Designing a minibinder against a Deinococcus VapC toxin

A tryptophan near the end of a short helix was the most distinctive residue of this binding site. Beside it lay a patch of leucine, methionine and alanine, bordered by serines and glutamines. The target was a VapC family toxin from a type II toxin-antitoxin system of Deinococcus, and the binder was a helical protein of 73 residues. All structures and binding outcomes here were computed, and none was measured.

Target sequence: MIIALDTNILVDLWAATPQGQLNSSALSRLAASGHGFVVCGVVYAELHAVPTITKVALDQALLQMLISVDSSSTLKMWEETGRVHALICQRRRSAGAVSNRRPLADHLIGAHALCRTDALLTHNARDFSDFTTLNIICI

Starting binder: SKEEKEAAQIKGMNEAYAKLRQLFKEKKFKEAKEYKDRSLPEGKEALKDNAYLAAKFRTDYIAVYMNGLILSN

The predicted pose of the binder on its target:
């Protein structure tokens, strides 16, 4: 399989949290089974916010972990992003929410994983539940 | 068992990683390399024919390097 990685999979790994140790074992088991890893453009952009990180250090870490960057976007990805965004906005309006500003980041991550990969590895399966056919590996 | 041997090897590597993390945080890269070469099973006999352990070493080594850089700030 080609498995998309959510941002916090890598952030927790590099921050050496208790969850990071579980992430290391899960990634290593998946790699040993012959699976590949990718990050989408949104995840790559979010990883630049890690304190003190440089592009050189980030690119080297991804390369040495055998993680590719897939910055491609398609009209279908944008359509799926928009579909999920509309569902969330409608639910927020029906619940009386006053703020309309939500980042699209999770919607783009989910749409990329659905349209261009075989699975999404994440800590937060609930955040992607509107992608009903997406194969979610939650750890 | 294979799983027990893997777990024991990983536990030993984790103890070495604690020192490596501190050396990276202090930017003592020469000392870190010397300690790594002395203290960790380089992709040698312990990693031969064990795809999980090889992947674990690759993943954990770069994570310790990134952790040292991140946590130092």

The starting design, which served as the first baseline, met the target through its third helix. Binder A51, Y52 and A55 rested against the stretch from target S28 to A32, and binder K56 and D60 hydrogen-bonded to target S24. Binder T59, I62, A63 and M66 covered the nonpolar patch around target L13, W14, A61 and M65. Binder R58 lay against target Q64 and L66, and binder N67 bonded to the backbone of target W14 and A15.

With K56->V applied to the binder, predicted binding was greatly reduced. The lysine had bonded to target S24 and lain along S25 and S28, whereas the variant could not be placed reliably on the target. Valine is short, has no polar tip and suits helices poorly, any of which may have mattered.

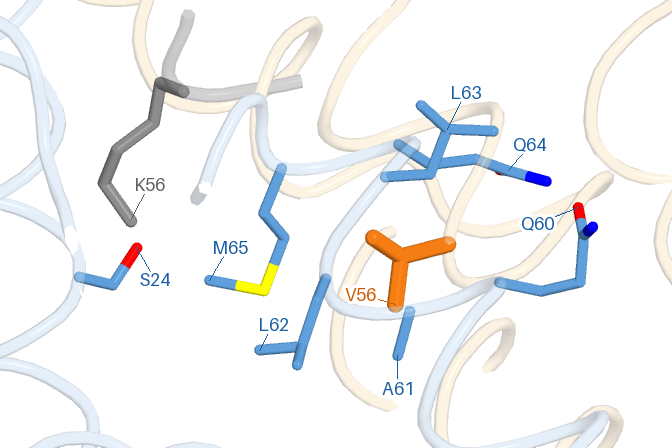
K56->V laid onto the earlier pose near target S24 and Q60 to M65, with the old side chain gray, the new one orange and target residues blue. In every panel, a dashed line is a polar contact in that particular model; a bond that most other predictions lack is treated as absent in the text.

The A63->I variant was predicted to bind more weakly than the baseline. Isoleucine touched target L13, as alanine had. Binder L40 gained contact with target Q64, but binder K56 lost its bond to target S24 and binder T59 left target L13. The added bulk may have nudged the helix out of place.

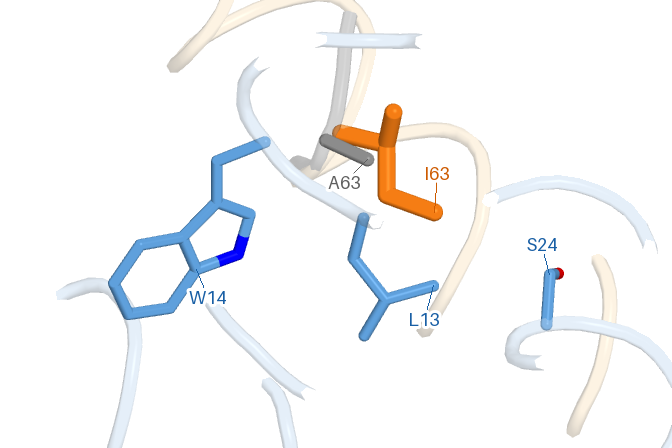
A63->I with target L13, W14 and S24.

When A63->F was introduced into the baseline, modelled binding declined. The ring reached target A16 as well as L13, yet binder K56 lost its hydrogen bonds to target S24 and S28. Both larger residues thus disturbed contacts two turns away, suggesting that a small side chain here let the helix sit close.

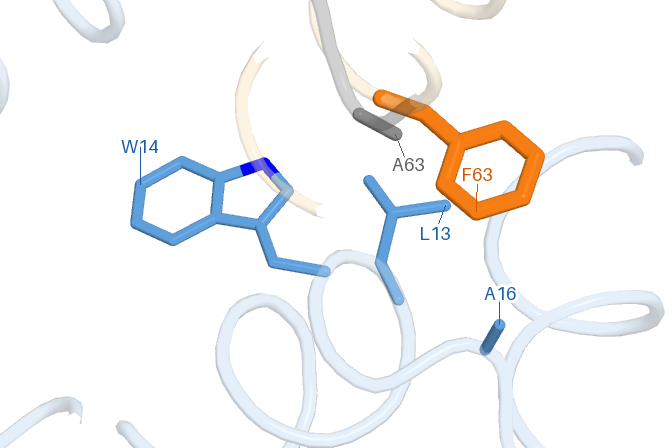
A63->F with target L13, W14 and A16.

As for I62->V together with M66->Y, predicted binding got better, and this variant became the baseline. Valine kept the isoleucine's contacts with target A61, Q64 and M65. Tyrosine kept the methionine's contacts with target W14, I53 and A61, added A57, and hydrogen-bonded to the backbone of A57 and A61. The binder's second helix also joined in, with K36 and L40 meeting target Q64 and D37 bonding to target Q60, although binder R58 left Q64. An aromatic ring with a polar tip plausibly suited this surface, but neither edit was tested alone.

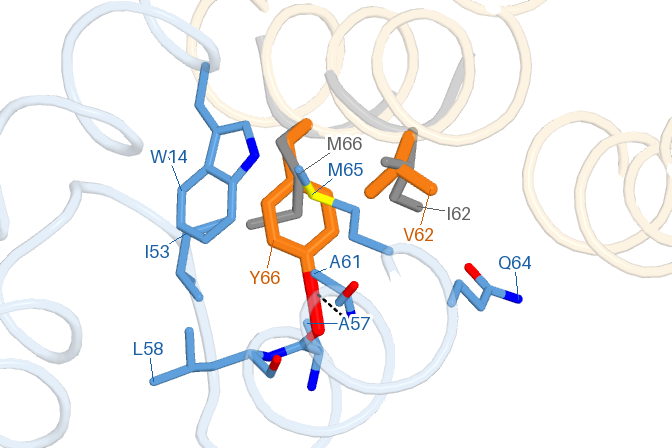
I62->V and M66->Y with target W14, I53, A57, A61, Q64 and M65.

For R58->Q combined with Y66->H, the computed verdict was impaired binding. Glutamine kept the arginine's contact with target L66 and traded M65 for a bond to the Q64 backbone. Histidine still touched target W14 and A57, but lost I53, A61 and the tyrosine's hydrogen bonds. The smaller, more polar ring probably covered the patch less well, though either edit could have been responsible.

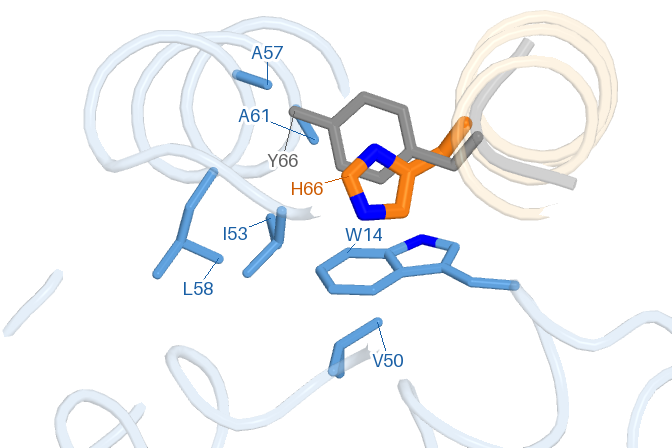
Y66->H with target W14, I53, A57 and A61.

The K36->N variant was expected to bind less tightly than the baseline. Lysine had hydrogen-bonded to target Q64, which the shorter asparagine only grazed. Binder D37 also lost its bond to target Q60, binder Y66 its contact with target I53, and binder L69 its backbone bond to target T52. Reaching the target from the second helix seemed to require a long side chain here.

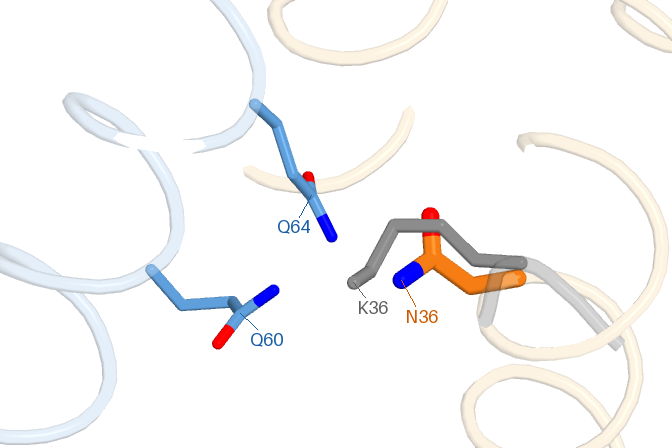
K36->N with target Q60 and Q64.

With A51->L and N67->S applied, predicted binding fell sharply, and no dependable placement emerged. The alanine had sat against target A32, and the asparagine had bonded to the backbone of target W14 and A15. Leucine may have crowded one end of the interface, or serine may have fallen short at the other.

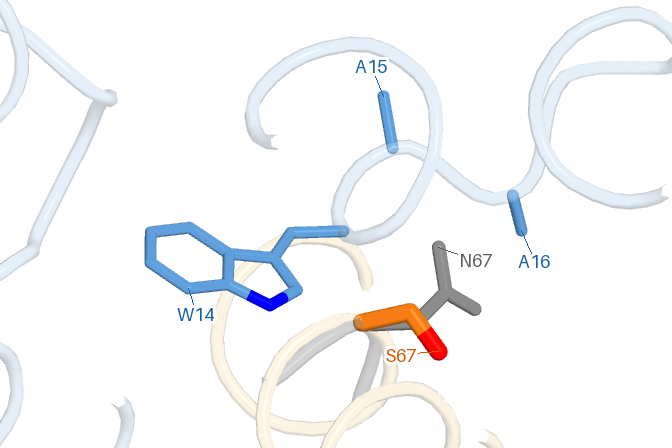
N67->S with target W14, A15 and A16.

The T59->I variant was predicted to bind more strongly and became the baseline. Threonine had touched target L13 and S24. Isoleucine lay against target L13, L27 and M65, and binder R58 regained contact with target Q64. Replacing a hydroxyl with more hydrocarbon likely made a better match for this cluster of nonpolar side chains.

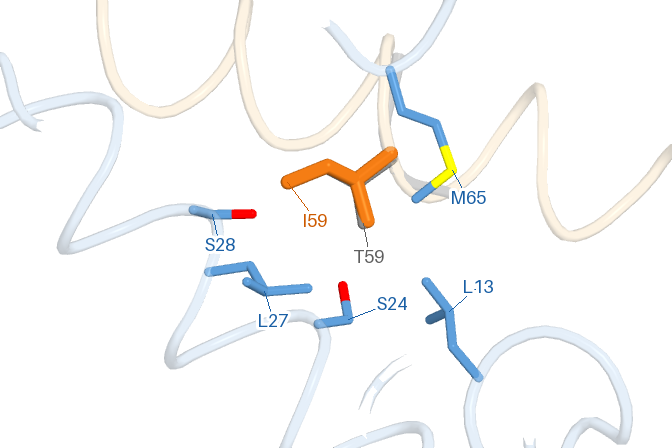
T59->I with target L13, S24, L27 and M65.

When Y52->D and A63->M were introduced, modelled binding declined steeply, leaving the binder's position uncertain. The tyrosine had covered target S28 and R29, and the alanine had touched target L13. Aspartate offered a charge complementary to the arginine but removed a broad ring, while methionine added bulk where larger residues had already fared poorly. Their effects could not be separated.

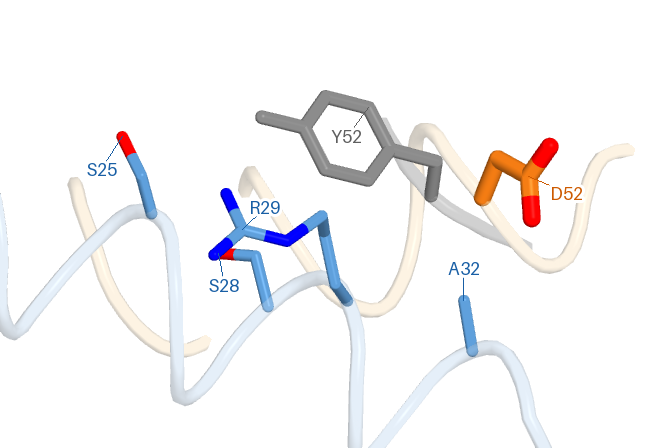
Y52->D with target S25, S28, R29 and A32.

As for G12->S, predicted binding got much worse. Neither residue, in the binder's first helix, made lasting contact with the target. Binder K36, D37 and L40 all lost hold of target Q64, while binder K56 and I59 gained contacts with target S28. The serine may have altered how the binder's helices fitted together, but the contacts did not establish a cause.

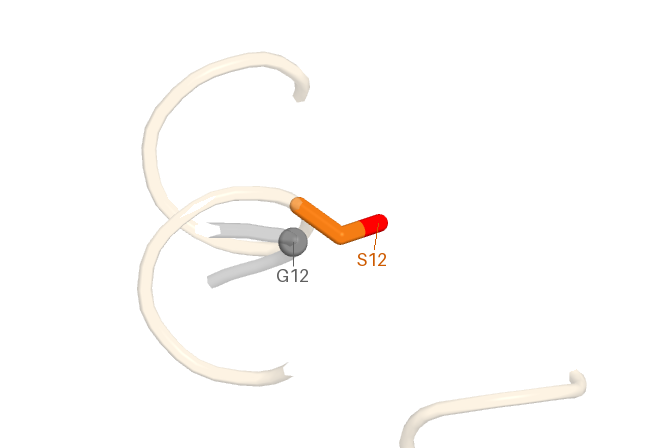
G12->S with the old binder laid onto the new pose and no target residue near enough to draw.

For I59->V, the computed verdict was weaker binding. Valine kept target L13 and L27 and touched S24, but did not reach M65 in this model. Being one carbon smaller than isoleucine, it probably filled the nonpolar space less completely.

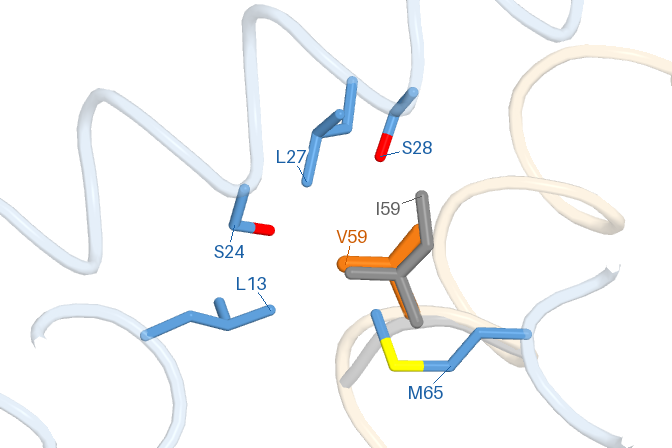
I59->V with target L13, S24, L27 and M65.

The variant carrying K56->M and Y66->W was expected to bind far less tightly than the baseline. Methionine lost the lysine's bond to target S24 and only brushed S28. Tryptophan kept target W14, A57 and A61 but gave up I53 and the bond to the A57 backbone, and binder L69 lost its bond to target T52. Both variants lacking K56 had now fared very poorly, consistent with a need for its polar tip, although the bulkier ring could also have contributed here.

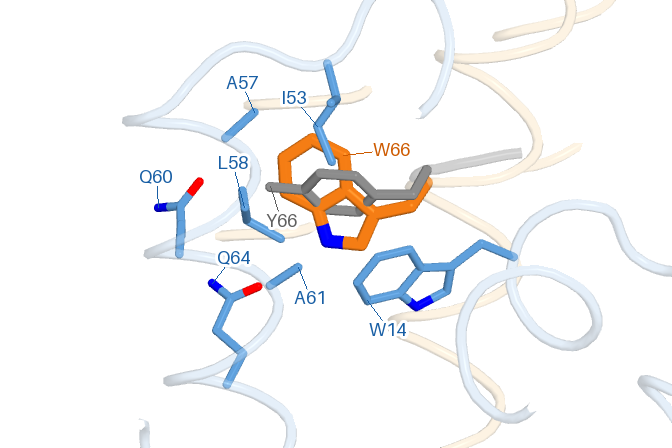
Y66->W with target W14, I53, A57 and A61.

With K36->A and I59->V applied, predicted binding was reduced. Alanine lost the lysine's bond to target Q64, and the bond from binder D37 to that glutamine went too. Valine touched target L13, S24, L27 and, this time, M65, so losing M65 was not a fixed consequence of that edit. Since valine alone had already been unfavorable, the cost of the alanine remained uncertain.

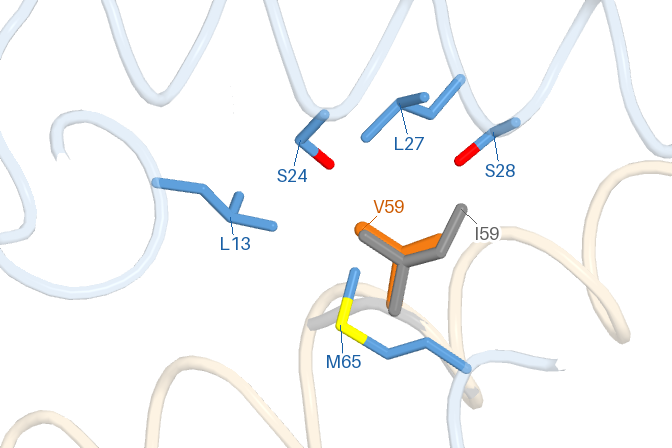
I59->V with target L13, S24, L27, S28 and M65.

The Y61->M variant was predicted to bind more strongly and became the baseline. Neither side chain at this third-helix position touched the target consistently, but binder K36 gained a hydrogen bond to target Q60, and binder K56 a backbone bond to target S28. The benefit was presumably indirect, perhaps arising from packing within the binder.

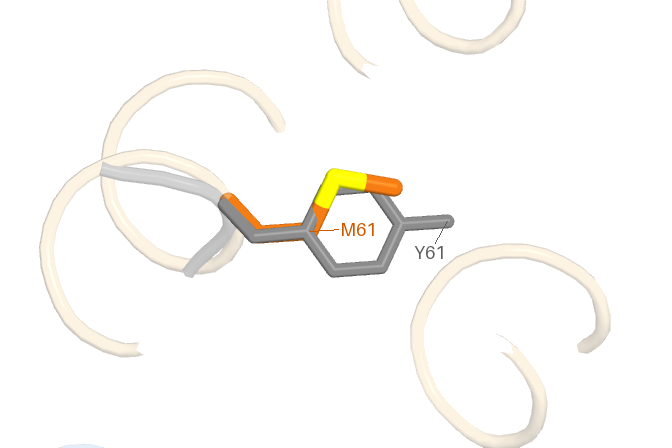
Y61->M, with no target residue near enough to draw.

When I59->L was introduced, modelled binding held about steady, and the baseline kept isoleucine. Leucine retained target L27 and M65 while losing L13 and S24. Together with the threonine and valine results, this suggested that nonpolar volume mattered more here than exact branching.

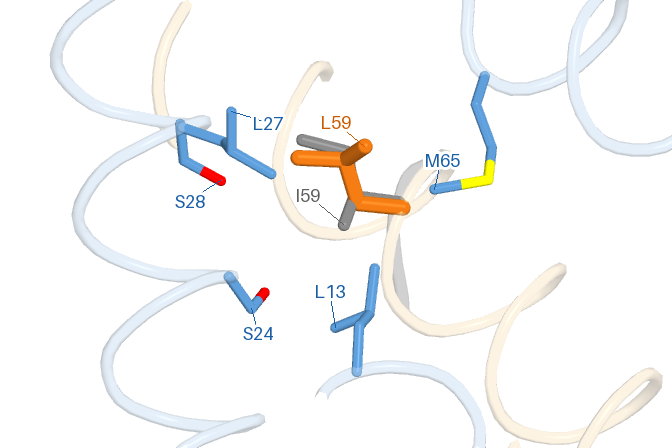
I59->L with target L13, S24, L27 and M65.

As for L69->I, predicted binding stayed about where it was, and the edit was not kept. Both residues made a backbone hydrogen bond with target T52, an interaction that probably depended little on which of these similar side chains was present.

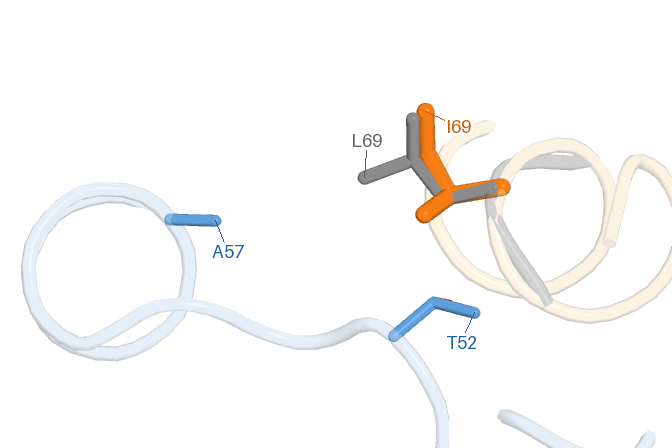
L69->I with target T52 and A57.

The best design carried T59->I, Y61->M, I62->V and M66->Y. It was predicted to bind far better than the starting design, and its interface was modelled with confidence.

Final binder: SKEEKEAAQIKGMNEAYAKLRQLFKEKKFKEAKEYKDRSLPEGKEALKDNAYLAAKFRIDMVAVYYNGLILSN

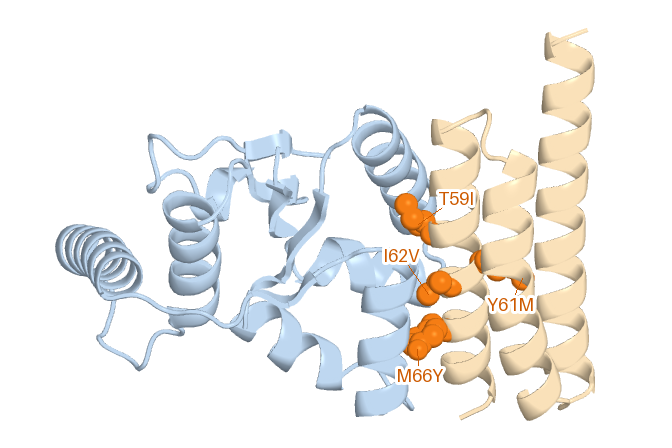
The whole final complex, with the target pale blue, the binder pale orange and side chains that differ from the start as orange spheres.

The predictions favored a helix with a nonpolar center and hydrogen bonds on either side. At binder position 59, they preferred isoleucine or leucine against target L27 and M65. They also favored the pair of binder V62 and Y66, with valine against target A61, Q64 and M65 and the ring against target W14, I53, A57 and A61. The tyrosine's hydrogen bonds were absent from the final model, making its packing the more consistent feature. Around this center, the favored design kept binder K56 and D60 bonded to target S24, and binder K36 and D37 bonded to target Q60 and Q64. Away from the interface, the binder did better with glycine at 12 and methionine at 61.

The predictions argued against enlarging binder A63, shrinking I59, or replacing K36 or K56 with short or nonpolar residues. Binder A51, Y52 and N67 also seemed worth keeping as a small residue, a broad ring and an amide that bonded to the target backbone, though each was changed only alongside another edit.